# Antibody Fv design against tRNA 2-thiouridine synthesizing protein A

The target is tRNA 2-thiouridine synthesizing protein A from Actinomycetota: MAESLPTADQVLDCTGMQCPLPVIKTAQAIKSISAGQVLELLATDPGVDPDMRAWTGRTGNDLLDVRKDGDVFHVLIRRVK

Starting Fv, with each chain numbered sequentially: VH: DVQLKQSGPGLVQPSQSLSITCTVSGFSLTDYPIHWVRQSPGKGLEWLGVIYRNGGAHYNAAFISRLTISKDNSKSQVFFKMNSLQANDTGIYYCGRIPIVTPGSYWGQGTSVTVSS VL: DIQMTQTTSSLSASLGDRVTISCRASQDIDLFFNWYQQKPDGTVKLLIYYADDLDSGVPSRFSGSGSGTDYSLTISNLEQEDIATYFCQQGYDYPWTFGGGTKLEIK

Predicted structure:
Amino acid sequence: MAESLPTADQVLDCTGMQCPLPVIKTAQAIKSISAGQVLELLATDPGVDPDMRAWTGRTGNDLLDVRKDGDVFHVLIRRVK
Amino acid sequence: DVQLKQSGPGLVQPSQSLSITCTVSGFSLTDYPIHWVRQSPGKGLEWLGVIYRNGGAHYNAAFISRLTISKDNSKSQVFFKMNSLQANDTGIYYCGRIPIVTPGSYWGQGTSVTVSS
Amino acid sequence: DIQMTQTTSSLSASLGDRVTISCRASQDIDLFFNWYQQKPDGTVKLLIYYADDLDSGVPSRFSGSGSGTDYSLTISNLEQEDIATYFCQQGYDYPWTFGGGTKLEIK
């Protein structure tokens, strides 16, 4: 387990939203950060986990961490391109 | 195997209600939202709404005043009810799993609905 | 609402041909885009999701391309079973919307 996950440069709050909306909002928000920067997505719909794994794999962005704290998923994504 | 099977009437008189039951198998309604789409000669394919895993729904604004989508997870059934049908509501109505970033889209066989004039 | 436009409503081609069907969105939809095949019996099947990914079991002669507002479906080595109507769909914003369809016939 990596001890030094980077701090997010931007936080996107999608709690209360139903999938696929969090992955769509992530695709929009990631355009607002530079390559190498990190976005943290907050979501509550458990469908966010498979959606984000698929989307980051397809887009070539780095999925740094998927973690659930209480009812909230915390997804860290690094923009690659 | 994933399947969605639809039931409901084929002929509806004007101003009556349309009810369709979509029965799913091969997956749980707690894992996937279910969308409703219709196909008509005048307007082609139209998205009508979705029922989410948690039972909440989102409707196309053009239909929100007369459309209710609900489900019973334990029976694997999704219920579609649309009120006040008119002739331009004639078409084929589909339920479906419609993912956007993952594979595995499955549609029901369609329910042909004719609204007599 | 996002408009999806397929300007070609019908297309005739010969067996073995390569055909391309175009779809344009009224705004950037960022690859949140699917292609569907509807057989004459009304059966609807996903071909391509997220602009260029093949769904399970879809033959590799189907391919998707495009970005932004402009998307295409290409069918290589056309076969008799490809007689169908092809629809595009955006999944970027609700209400989800579909193109008008392109009916493919084998001459």

All structures and effects here come from computational prediction rather than measurement.

## Step 1: light-chain L31R/D93E

The L31R/D93E variant is predicted to gain affinity for the target, and it becomes the baseline. In CDR-L1, Leu31 has no steady target contact, while Arg31 sits near target Arg58, a like charge that would normally repel it. Position 93 in CDR-L3 makes no lasting contact as Asp or Glu. These contacts don't explain the gain.

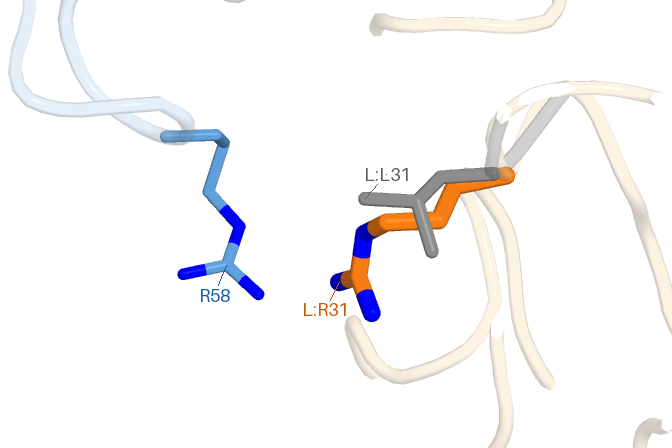
Light-chain L31R beside target Arg58, with the old side chain gray, the new one orange and target residues blue. Each close-up shows one of several predicted models, with close polar atoms joined by dashes; the description keeps to bonds found in a majority of the models.

## Step 2: light-chain F32L/Y92H

Consider F32L/Y92H, which sharply worsens predicted binding and is dropped. Phe32 lies against target Val23, Ile24, Ala27 and Trp55. Leu32 keeps Ile24 and Ala27 and reaches Gln28, but loses Val23 and Trp55. His92 hydrogen-bonds to target Gln28 as Tyr92 does, yet gives up Ile24. Light-chain Tyr50 also loses its hydrogen bond to target Trp55. Smaller side chains may cover this hydrophobic patch less well.

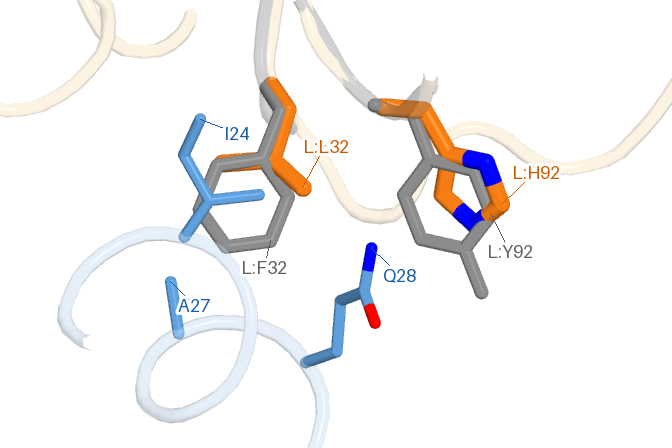
Light-chain F32L/Y92H with target Ile24, Ala27 and Gln28, the old binder overlaid on the new pose.

## Step 3: heavy-chain P33G/A57T

Bottom line on P33G/A57T: improved predicted binding, and both changes join the baseline. Neither position 33 in CDR-H1 nor 57 in CDR-H2 steadily touches the target, before or after. Heavy-chain Asn54 does settle against target Gln18, so the benefit may be indirect, perhaps through loop shape.

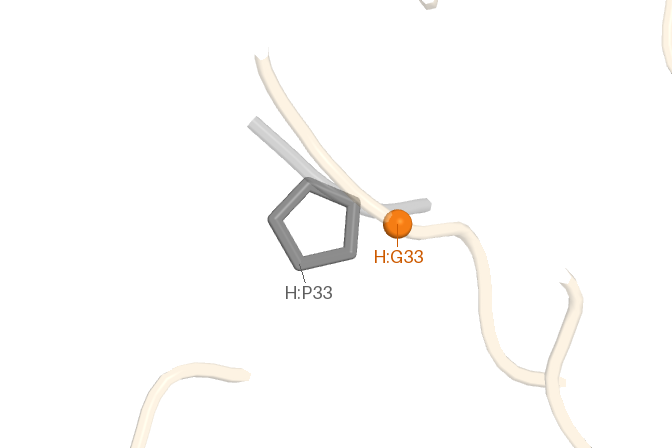
Heavy-chain P33G, with no target residue near enough to draw.

## Step 4: heavy-chain Y52F/N54G

The Y52F/N54G variant is expected to lose much of its affinity, so the baseline stays. Both CDR-H2 residues rest on target Gln18. Phe52 preserves that contact, whereas Gly54 only grazes it. Glycine removes a side chain and adds backbone flexibility, making it the likelier culprit, though this pair alone can't settle that.

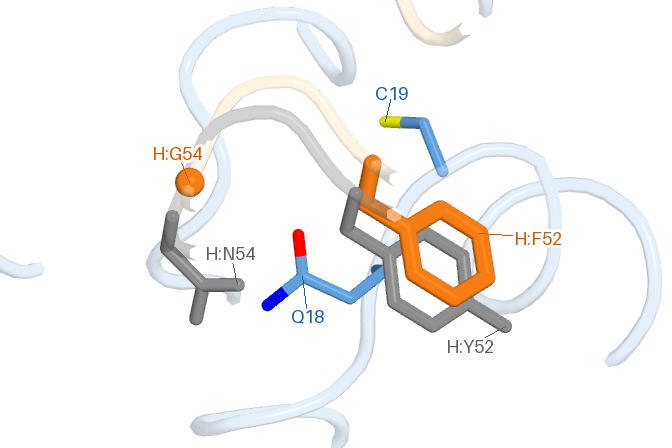
Heavy-chain Y52F/N54G near target Gln18 and Cys19.

## Step 5: heavy-chain R53K/N54M

Consider R53K/N54M, which makes modelled binding far worse and is not kept. Arg53 forms a salt bridge with target Asp45 and leans on Pro46. Lys53 retains the bridge but loses Pro46, perhaps because it lacks arginine's broad, flat guanidinium group. Met54 still contacts target Gln18 and adds a backbone hydrogen bond, while light-chain Tyr92 loses its bond to target Gln28. Either change could be responsible.

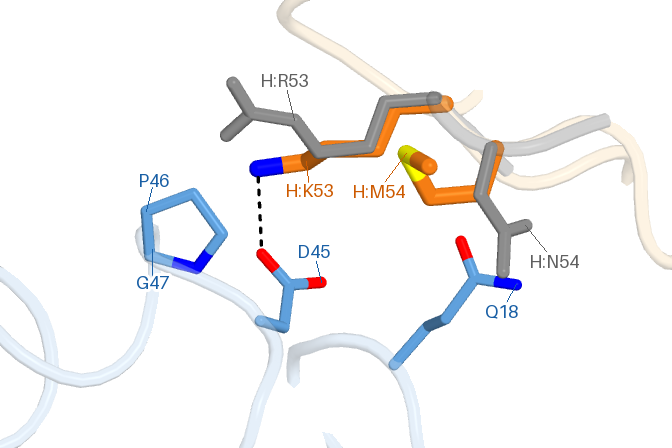
Heavy-chain R53K/N54M with target Gln18, Asp45 and Pro46.

## Step 6: heavy-chain Y52F and light-chain Y92N

Bottom line on Y52F/Y92N: predicted binding is about the same, and the baseline stands. Phe52 again holds its place on target Gln18. Asn92 gives up tyrosine's packing and hydrogen bond with target Gln28 and just brushes Ile24. Unless the changes offset each other, both are tolerated, which points toward N54G in step 4 and F32L in step 2.

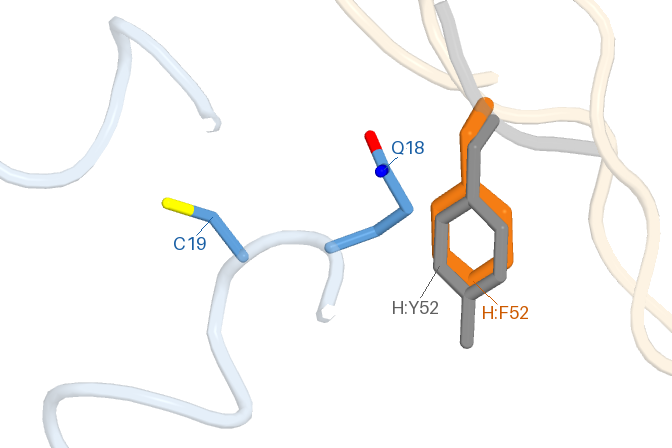
Heavy-chain Y52F near target Gln18 and Cys19.

## Step 7: heavy-chain T102I and light-chain D52W

The T102I/D52W variant is predicted to roughly keep the baseline's affinity and is not adopted. In CDR-H3, Ile102 only skims target Pro50, Asp51 and Ala54, as Thr102 does. In CDR-L2, Trp52 gives up the Asp52 salt bridge to target Arg58 and finds no steady replacement. That bridge looks dispensable, although light-chain Arg31 also leaves the vicinity of Arg58, which might compensate.

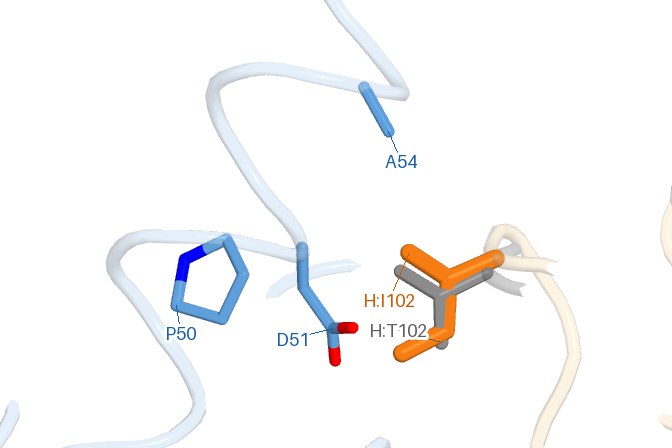
Heavy-chain T102I with target Pro50, Asp51 and Ala54.

## Step 8: heavy-chain N54T/V101K

Consider N54T/V101K, which greatly weakens computed binding and is discarded. In the baseline, Asn54 touches target Gln18 and Val101 sits against target Asp51. The variant cannot be placed reliably on the target, so its contacts are unknown. Lysine might seem a natural partner for Asp51, but it could be too long for this spot, and replacing Asn54 may cost something too.

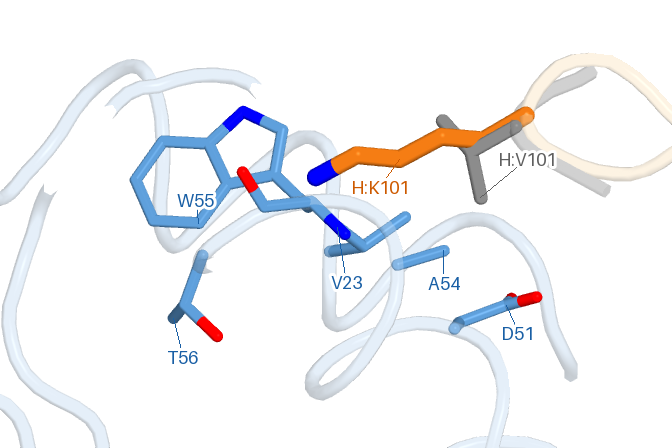
Heavy-chain V101K overlaid on the earlier pose, near target Val23, Asp51 and Trp55.

## Step 9: heavy-chain R53K/V101D

Bottom line on R53K/V101D: much poorer predicted binding, so neither change stays. Lys53 again bridges to target Asp45 without reaching Pro46. Asp101 gains a salt bridge and a backbone hydrogen bond with target Arg58, but puts a negative charge beside Asp51, where valine was neutral. Light-chain Tyr50 also comes off target Trp55. Repulsion and lost packing plausibly outweigh the new bonds.

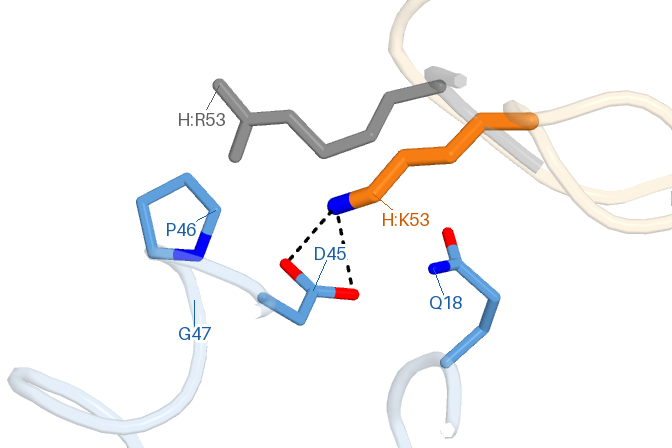
Heavy-chain R53K with target Gln18, Asp45 and Pro46.

## Step 10: light-chain R31G/F32H

The R31G/F32H variant is predicted to lose a great deal of affinity and is set aside. Gly31 removes the like charge near target Arg58 and makes no steady contact. His32 touches target Ala27 and hydrogen-bonds to Trp55, but loses phenylalanine's hold on Val23 and Ile24. The salt bridge from light-chain Asp30 to target Lys31 also goes. A polar ring probably suits this greasy surface poorly, though losing Arg31 may contribute.

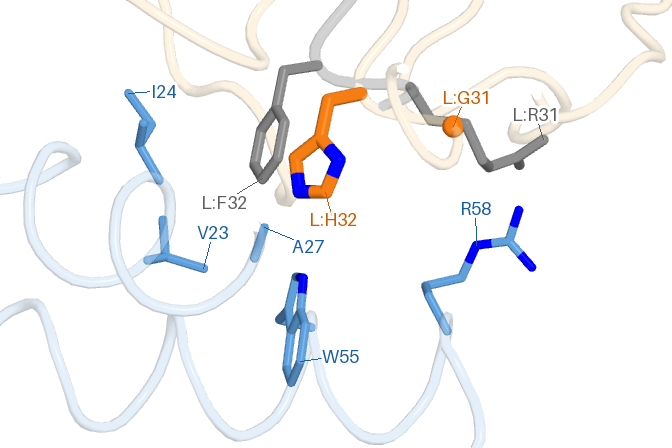
Light-chain R31G/F32H with target Val23, Ile24, Ala27, Trp55 and Arg58.

## Step 11: light-chain D28T/D52E

Consider D28T/D52E, which leaves modelled binding about where it is and is not carried forward. Asp28 has only a glancing contact with target Lys31 in this baseline, and Thr28 has no steady one. Glu52 keeps the negative charge but not the bridge to target Arg58, again suggesting that this bridge contributes little.

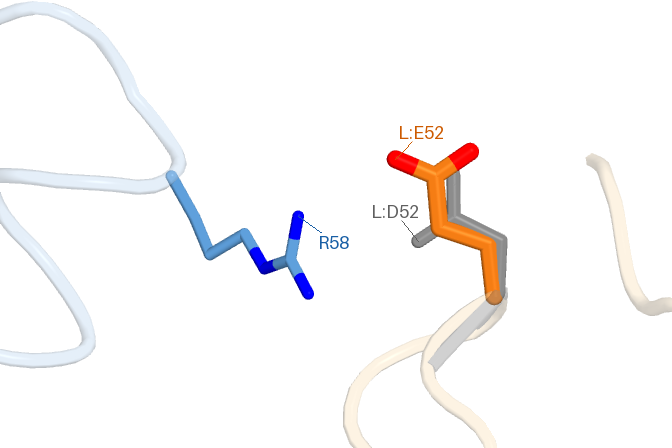
Light-chain D52E near target Arg58.

## Step 12: heavy-chain Y52F and light-chain G91A

Bottom line on Y52F/G91A: predicted binding is essentially unaffected, and the baseline holds. Phe52 stays on target Gln18, so the tyrosine hydroxyl seems unnecessary. Ala91, like Gly91, scarcely reaches target Ile24. Nearby, light-chain Trp96 loses target Pro20 while heavy-chain Ile100 picks up Pro20 and Ile24, possibly an even trade.

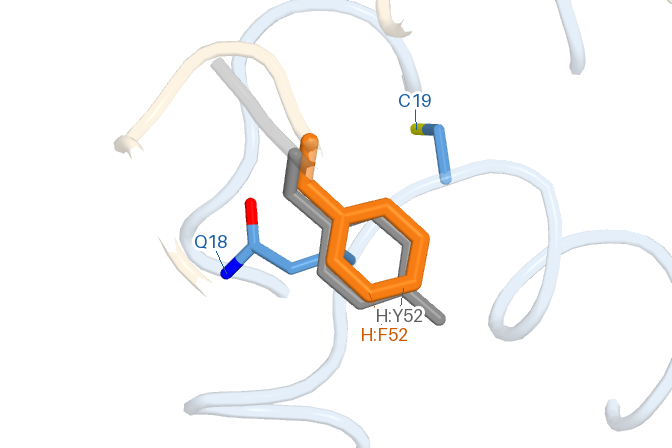
Heavy-chain Y52F alongside target Gln18 and Cys19.

## Step 13: heavy-chain P99T and light-chain D53G

The P99T/D53G variant is expected to gain affinity, and it becomes the baseline. Position 99 in CDR-H3 has no steady target contact as Pro or Thr. Gly53 gives up aspartate's packing and salt bridge with target Arg58, while light-chain Tyr50 gains contact with target Thr59. The loops may settle more comfortably, but the contacts don't show which change helps.

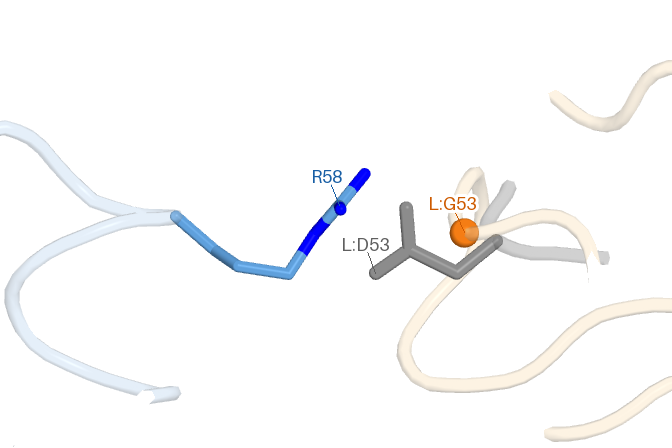
Light-chain D53G near target Arg58.

## Step 14: light-chain Y50V/D52N

Consider Y50V/D52N, which worsens predicted binding and is left out. Tyr50 spans target Trp55, Arg58 and Thr59 and hydrogen-bonds to Trp55, whereas the short Val50 reaches only Arg58. Asn52 trades the Arg58 salt bridge for a hydrogen bond. Since losing that bridge was tolerated earlier, the missing tyrosine is the likelier cause, although light-chain Asp53 is now gone too.

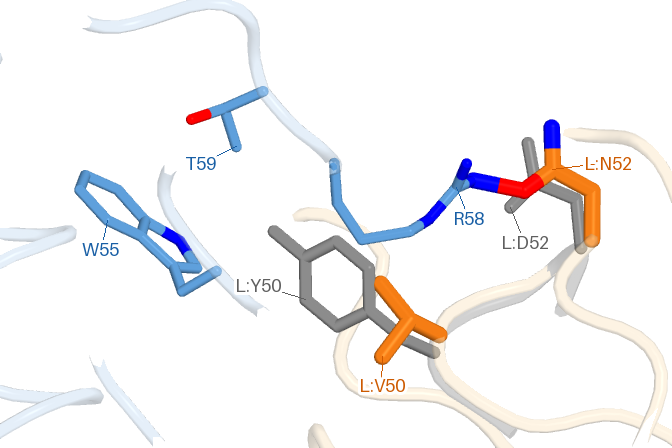
Light-chain Y50V/D52N with target Trp55, Arg58 and Thr59.

## Step 15: heavy-chain R53T/T102D

Bottom line on R53T/T102D: far poorer predicted binding, so the baseline is unchanged. Thr53 loses both the salt bridge to target Asp45 and the Pro46 contact, only brushing Gln18 and Asp45. Asp102 turns a marginal contact into a like-charge encounter with target Asp51. Both changes plausibly hurt on this acidic stretch.

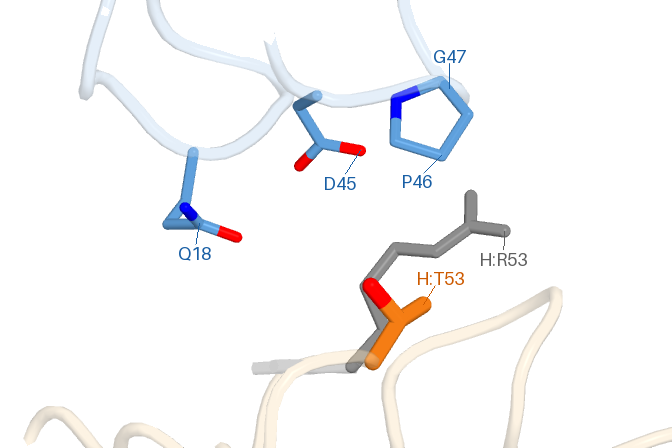
Heavy-chain R53T with target Gln18, Asp45 and Pro46.

## What the predictions favor against this target

The best design comes from step 13 and carries heavy-chain P33G/A57T/P99T and light-chain L31R/D53G/D93E. It is predicted to bind far better than the starting Fv, with a confidently modelled interface: VH: DVQLKQSGPGLVQPSQSLSITCTVSGFSLTDYGIHWVRQSPGKGLEWLGVIYRNGGTHYNAAFISRLTISKDNSKSQVFFKMNSLQANDTGIYYCGRITIVTPGSYWGQGTSVTVSS VL: DIQMTQTTSSLSASLGDRVTISCRASQDIDRFFNWYQQKPDGTVKLLIYYADGLDSGVPSRFSGSGSGTDYSLTISNLEQEDIATYFCQQGYEYPWTFGGGTKLEIK

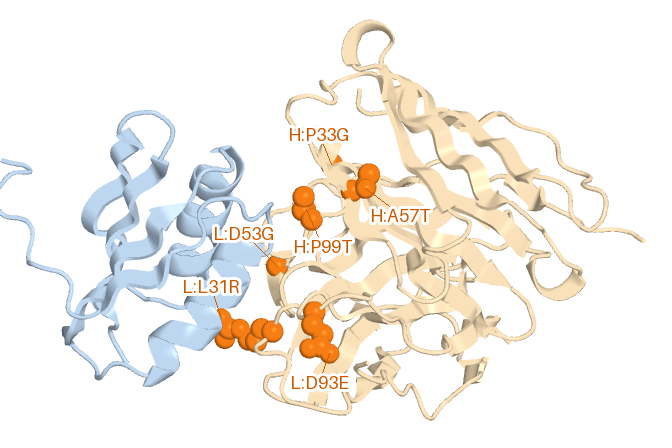
The final complex, with the target pale blue, the binder pale orange and side chains that differ from the start as orange spheres.

The predictions favor aromatic side chains on the target's helices: light-chain Phe32 over Val23, Ile24 and Ala27, and light-chain Tyr50 across Trp55, Arg58 and Thr59. They also favor heavy-chain Arg53 at target Asp45 and Pro46, Tyr or Phe at heavy-chain 52 against target Gln18, and a compact, neutral heavy-chain Val101 by target Val23 and Asp51. Heavy-chain Asn54 seems worth keeping despite its intermittent contact, since every variant replacing it fares much worse. These are inferences from paired changes.

Light-chain Asp28 and Asp30 pair with target Lys31, and light-chain Trp96 rests on target Pro20. Of these, only Asp28 is varied, and it looks replaceable, as do light-chain Tyr92 and the individual salt bridges to target Arg58.

The predictions argue against shrinking light-chain Phe32 or Tyr50, replacing heavy-chain Arg53 even with lysine, and putting either charge at heavy-chain 101 or an acid at 102. The modelled gains come from changes that leave the main contact residues in place and vary the loops around them.